# Reshaping a nanobody against the relaxase TraI

The surface covered by this nanobody centred on a helical stretch of TraI, where exposed hydrophobic side chains lay among polar and acidic ones. It extended to the end of another helix and to a strand and loop near the C-terminus. TraI is a conjugative transfer protein from Gammaproteobacteria, and the sequence used may represent just one domain.

Target sequence: MQRQQMVNFVKDLPILLTDGDYPDVDHSADGIRVTIQTLRQVANAHGIPAGQLLRGISASDECQFDEGETVLFTAHAKR

Starting nanobody: QVQLVETGGGLVQAGGSLRLSCAASGNISSFAALGWYRQAPGKQRELVAAIFSSGSTLYADSVQGRFTISRDNAKNAVYLQMNSLTPEDTAVYFCNAVEQLGPGTYEYYHYWGQGTQVTVSS

Modelled complex:
Amino acid sequence: MQRQQMVNFVKDLPILLTDGDYPDVDHSADGIRVTIQTLRQVANAHGIPAGQLLRGISASDECQFDEGETVLFTAHAKR
Amino acid sequence: QVQLVETGGGLVQAGGSLRLSCAASGNISSFAALGWYRQAPGKQRELVAAIFSSGSTLYADSVQGRFTISRDNAKNAVYLQMNSLTPEDTAVYFCNAVEQLGPGTYEYYHYWGQGTQVTVSS
């Protein structure tokens, strides 16, 4: 996947994660939190190597790794 | 309130093509995403294709290169061109539109059509 395509995919992930199909997505005032296991499932469903997705997440201003092997997509794209 | 109506489903031979259409009652240019999902009996609903407000598209790995999502803002419609169909594509196909409920939040409302049956015979 091209770099710009990965940037776009990471920005659009919250839309995919909130379609109601992912029971481990946690919604709060801080944003949405999802396990890395679910992110690997989403990457696989779209033919994206999980390592590439995790590097895209690491580089993104819109999300961060968090405790419990999760990723937080922060409400308000950047604080 | 947005209504979505799918058309274009039906019975087709393996290797054939279908074009699904979804007419929306609301202005589709205002949605964060438009998409097609499908659900086969006894299986979970899965995303087939999406087009985002940025213009980016995303496909399920199983349909990549065979299916194409597009939209026509003037006709207020979204389409799914399905080529090289196989029996594994048999499902009810749902049009989906996603509204972002507030800027800077990840609160989305998903609108769904009633679905159109696609059946691919061998």

All structures and effects on binding were computed, with nothing measured. Residues are numbered sequentially along each chain, without an antibody numbering scheme.

Initially, binder A33, F52, V98 and Y108 surrounded target I15, while binder Y37, R45 and H110 engaged target D19. Each variant was compared with the parent sequence, meaning the best design up to that point. All mutations were in the binder.

## 1. A32D

A32D presumably made the binder superior to the parent sequence in binding TraI, and it was retained. In CDR1, both alanine and aspartate only grazed target I15. The new contacts arose in CDR3, where binder H110 gained hydrogen bonds to target T18 and the backbone of target I15, suggesting an indirect benefit.

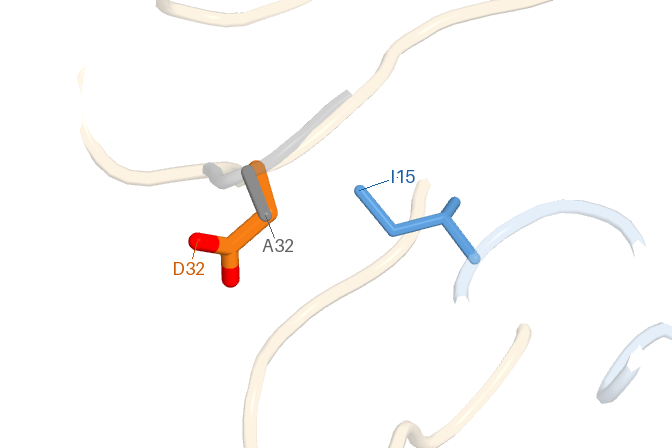
A32D beside target I15, with the old side chain in gray, the new one in orange and target residues in blue. Throughout, dashed lines are the polar contacts of just the one model drawn; a bond that most other predictions lack is treated as absent in the text.

## 2. H110D

The H110D variant showed far poorer predicted binding and was discarded. Histidine had donated hydrogen bonds around target I15 and T18 and rested against target T18 and D19. With aspartate, no reliable complex was obtained. A carboxylate cannot normally donate to backbone carbonyls, and it was probably also repelled by target D19.

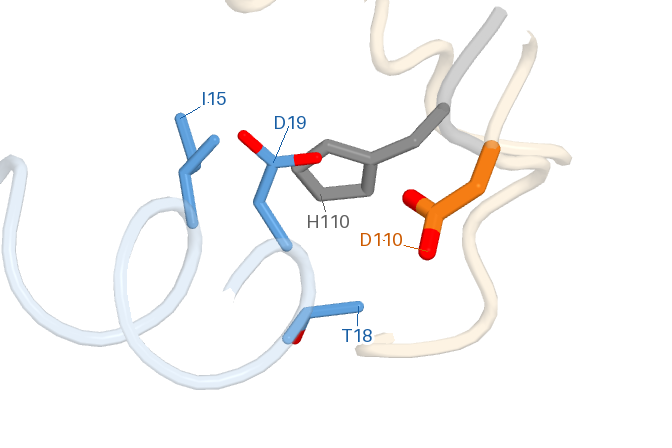
H110D with target I15, T18 and D19.

## 3. A33R

Here A33R lowered predicted binding, so the parent sequence stood. Arginine kept the alanine's contact with target I15 and added a salt bridge to target D12, but the nanobody shifted. Framework residues Y37 and R45 lost their hydrogen bonds to target D19. Although R45 gained a salt bridge there, and Y37 and binder L47 reached target L16, the new contacts apparently did not repay the rearrangement.

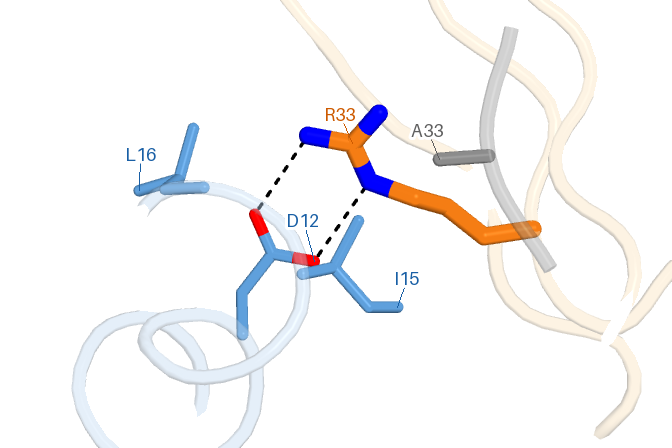
A33R with target D12, I15 and L16.

## 4. F31L

Compared with the parent sequence, the binder carrying F31L showed essentially no change in predicted affinity and was not adopted. Neither side chain at this CDR1 position touched the target consistently. Binder H110 lost one hydrogen bond to target T18, at no evident cost.

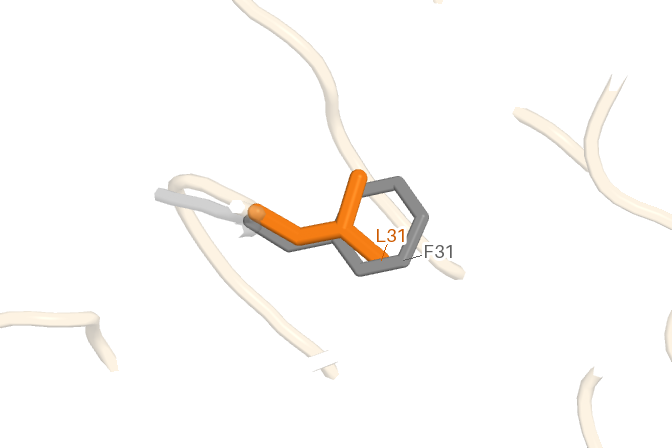
F31L, with no target residue near enough to draw.

## 5. A33M/H110R

For A33M/H110R, the model indicated improved binding, and both mutations entered the parent sequence. Methionine offered target I15 a longer, uncharged partner than alanine. Arginine preserved the histidine's hydrogen bonds and its contact with target D19, although packing against target T18 was lost, as was that of binder Y37 against D19. A positive hydrogen-bond donor plausibly suited this acidic area, but neither mutation was tested alone.

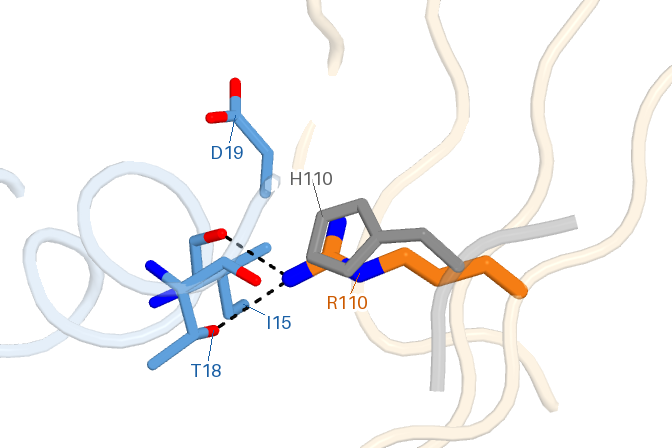
H110R with target I15, T18 and D19.

## 6. Y59S

Y59S presumably left the binder inferior to the parent sequence in binding the target, and it was dropped. This CDR2 position bonded to target H46 through its backbone, which serine still did. Binder Q64 even gained a hydrogen bond to the H46 backbone, and binder Y108 packed against target T18. These contacts did not explain the decline; the tyrosine may have supported the nanobody's own structure.

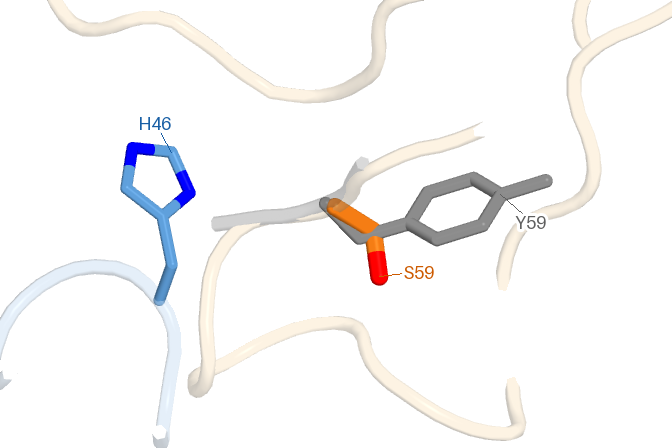
Y59S beside target H46.

## 7. S54N

The S54N variant showed poorer predicted binding and was set aside. Both serine and the larger asparagine merely brushed target N8 and D12 from CDR2, so the contacts offered no clear reason.

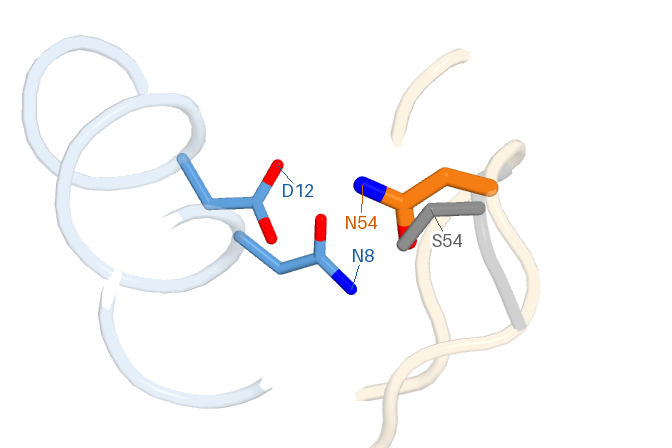
S54N with target N8 and D12.

## 8. D32M/F52R/S56L/Y106L

Here D32M/F52R/S56L/Y106L sharply lowered predicted binding and was rejected. No dependable binding arrangement emerged. In the parent sequence, D32 had only skimmed target I15, but F52 had covered target D12, I15 and L16, and S56 had hydrogen-bonded to target N8. Y106 had lain against target P14, G31, I32 and F73 to A75, bonding to the T74 backbone. Removing two aromatic rings and the serine hydroxyl probably weakened several regions at once.

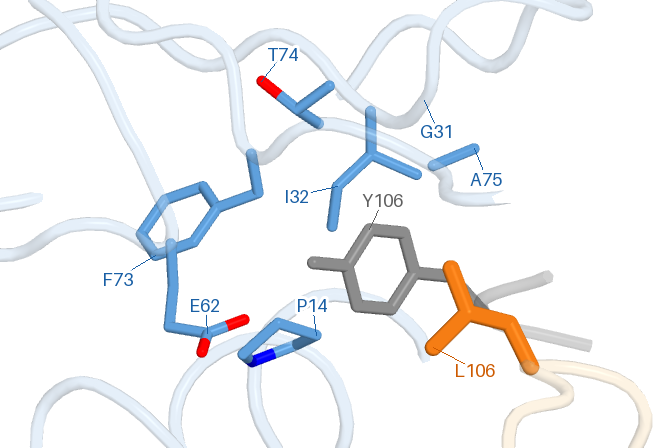
Y106L laid onto the earlier design's pose, with target P14, G31, I32, E62, F73, T74 and A75.

## 9. S56I/R110L

Relative to the parent sequence, the binder carrying S56I/R110L showed a large loss of predicted affinity and was not kept. The model could not place it with confidence. Neither hydrocarbon side chain could reproduce the earlier hydrogen bonds, from S56 to target N8 and from R110 to target I15 and T18. Either loss might have been responsible.

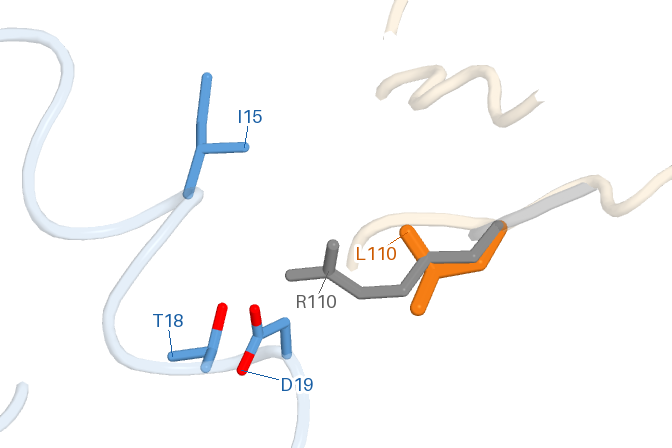
R110L laid onto the earlier design's pose, with target I15, T18 and D19.

## 10. F31M

For F31M, the model indicated improved binding, and methionine was carried forward. Like phenylalanine and leucine before it, it made no lasting contact with TraI. An effect on the shape of CDR1 was possible, but the contacts left the gain unexplained.

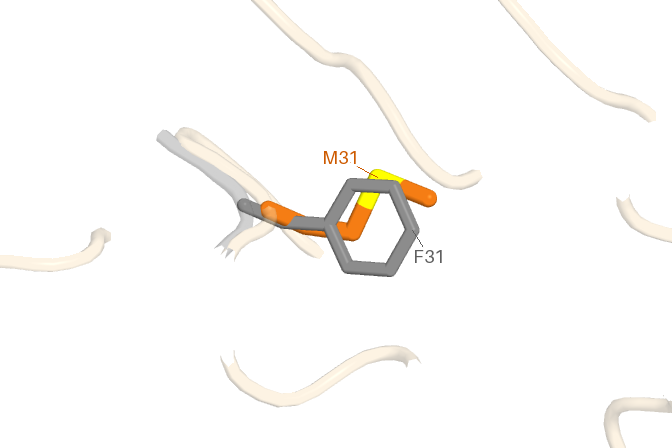
F31M, with no target residue within drawing range.

## 11. S56G/E107D

S56G/E107D presumably made the binder far inferior to the parent sequence in binding TraI, and the pair was discarded. No trustworthy complex was predicted. E107 in CDR3 had made no persistent target contact, whereas glycine removed the hydroxyl that bonded to target N8 and may have loosened CDR2. S56G was therefore the likelier cause, though it was not isolated.

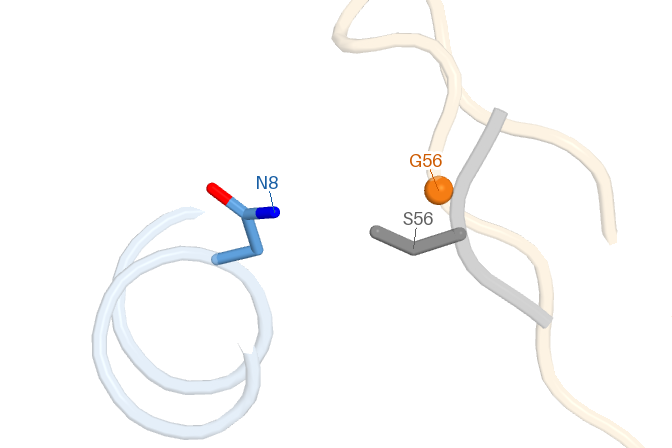
S56G beside target N8.

## 12. D32E/T57L/E107D/Y109R

The D32E/T57L/E107D/Y109R variant showed better predicted binding and became the parent sequence. Glutamate, one methylene longer than aspartate, turned a glancing contact with target I15 into packing. D107 now lightly touched target H27, while positions 57 and 109 still lacked consistent target contacts. The added reach at position 32 may have helped, but credit could not be divided. The tolerance of E107D here strengthened the suspicion against S56G.

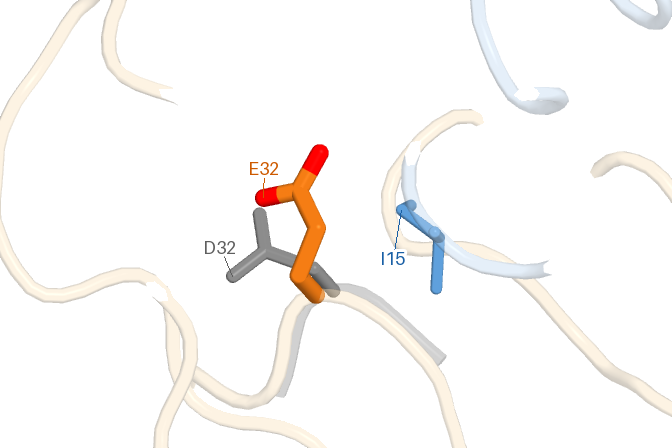
D32E beside target I15.

## 13. L58F/V98I/G104S/Y106D

Here L58F/V98I/G104S/Y106D greatly lowered predicted binding and was rejected, with no credible placement on the target. L58 had fitted against target F9, L16 and H46, and V98 against target I15, so larger residues may have crowded these sites. G104 had paired its backbone with that of target H76, perhaps in a conformation less suited to serine. Y106D put a small charged group where a ring had covered a largely nonpolar patch. Any of these could have contributed.

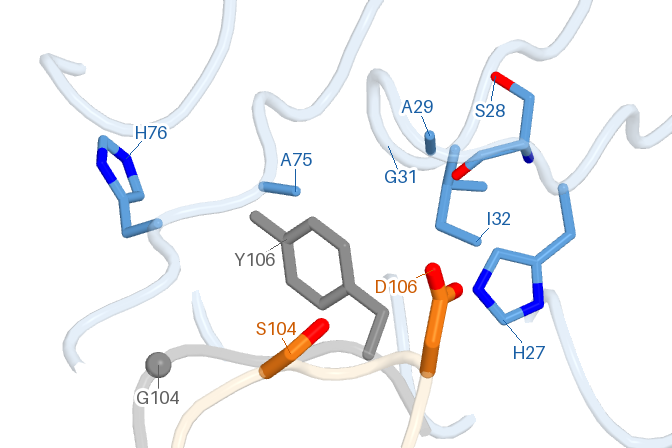
Y106D and G104S laid onto the earlier design's pose, with target H27, S28, A29, G31, I32, A75 and H76.

## 14. S56E/Y108S

Against the parent sequence, the binder carrying S56E/Y108S showed a steep loss of predicted affinity and was dropped. Its position on TraI was unresolved. Glutamate replaced the short hydrogen-bonding partner of target N8 with a long acidic one, while serine at 108 removed a ring that had rested on target I15. Both were plausible liabilities.

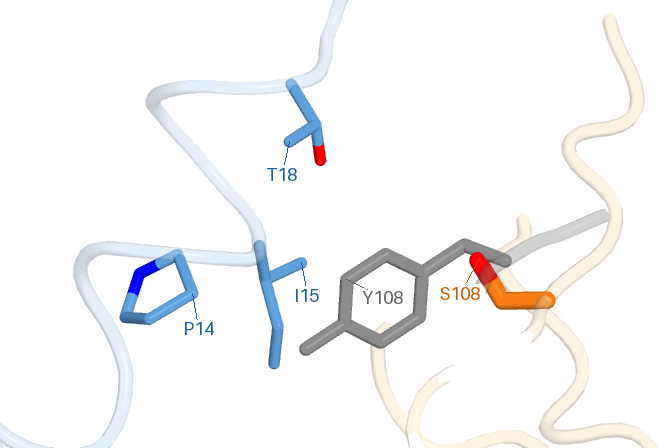
Y108S laid onto the earlier design's pose, with target P14, I15 and T18.

## 15. P103S

For P103S, the model indicated practically unaltered binding, and proline was kept. This CDR3 residue had grazed target K78, and serine grazed target H76 instead, consistent with a peripheral role.

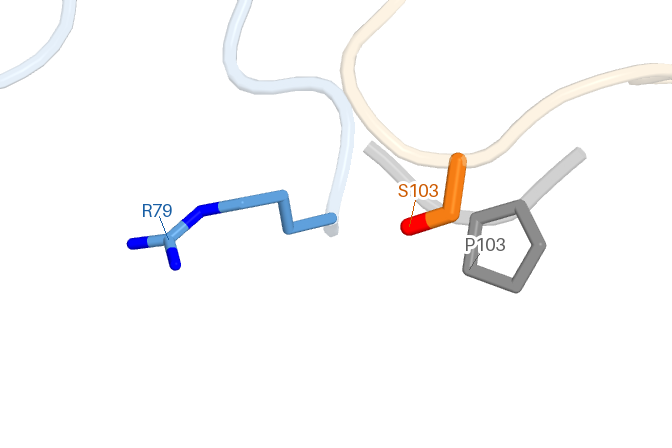
P103S near target R79.

## 16. F52Y/L58V

F52Y/L58V presumably made the binder much inferior to the parent sequence in binding the target, and it was not retained. No convincing complex was found. Tyrosine added a hydroxyl to the ring that had covered target D12, I15 and L16, while valine shortened the side chain that had reached target F9, L16 and H46. Together they probably spoiled the fit around L16.

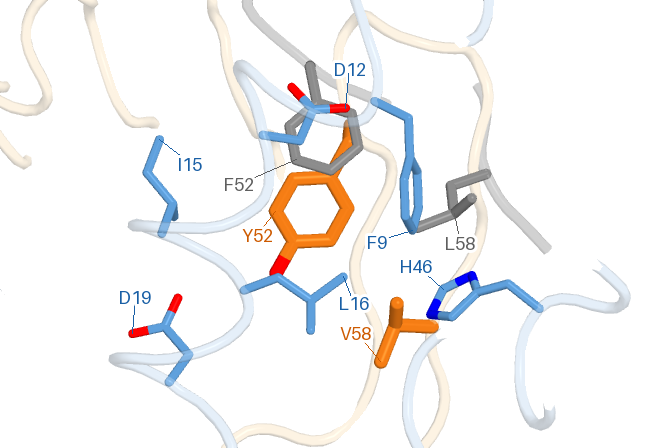
F52Y and L58V laid onto the earlier design's pose, with target F9, D12, I15, L16, D19 and H46.

## The resulting design

The best design overall was variant 12, carrying F31M/A32E/A33M/T57L/E107D/Y109R/H110R relative to the start. It was predicted to bind far better than the starting nanobody, with a confidently modelled interface.

Final nanobody: QVQLVETGGGLVQAGGSLRLSCAASGNISSMEMLGWYRQAPGKQRELVAAIFSSGSLLYADSVQGRFTISRDNAKNAVYLQMNSLTPEDTAVYFCNAVEQLGPGTYDYRRYWGQGTQVTVSS

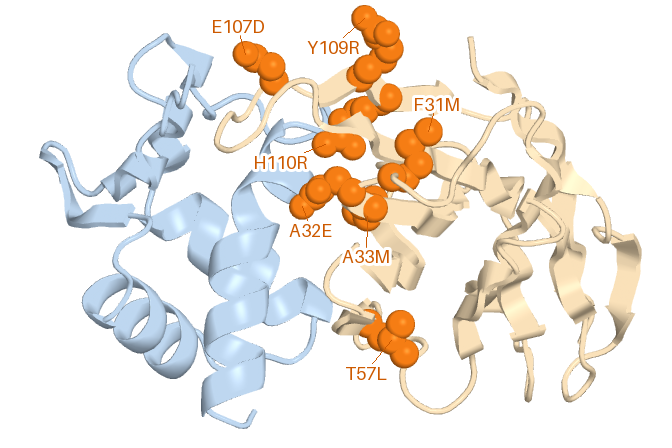
The final complex, with the target in pale blue, the binder in pale orange and side chains that differ from the start as orange spheres.

## What the predictions favored

The predictions favored close packing around target I15 and L16, supplied by binder E32, M33, F52, L58, V98 and Y108. Beside this core, they favored a hydrogen-bond donor, histidine or arginine, at binder position 110. Framework Y37 and R45 hydrogen-bonded to target D19, and R45 formed a salt bridge with target D21.

At the edges, the favored design kept a small hydroxyl-bearing S56 against target N8 and an aromatic Y106 against target P14, I32 and F73 to A75. Backbone bonds joined binder Y59, D61 and G104 to target H46, A45 and H76, respectively.

The clearest single changes to avoid were aspartate at binder position 110, arginine at 33, serine at 59 and asparagine at 54. Every variant that replaced F52, S56, L58 or Y106 also fared far worse in the predictions. Those always carried several mutations, so the evidence favored preserving these residues without establishing each one's contribution.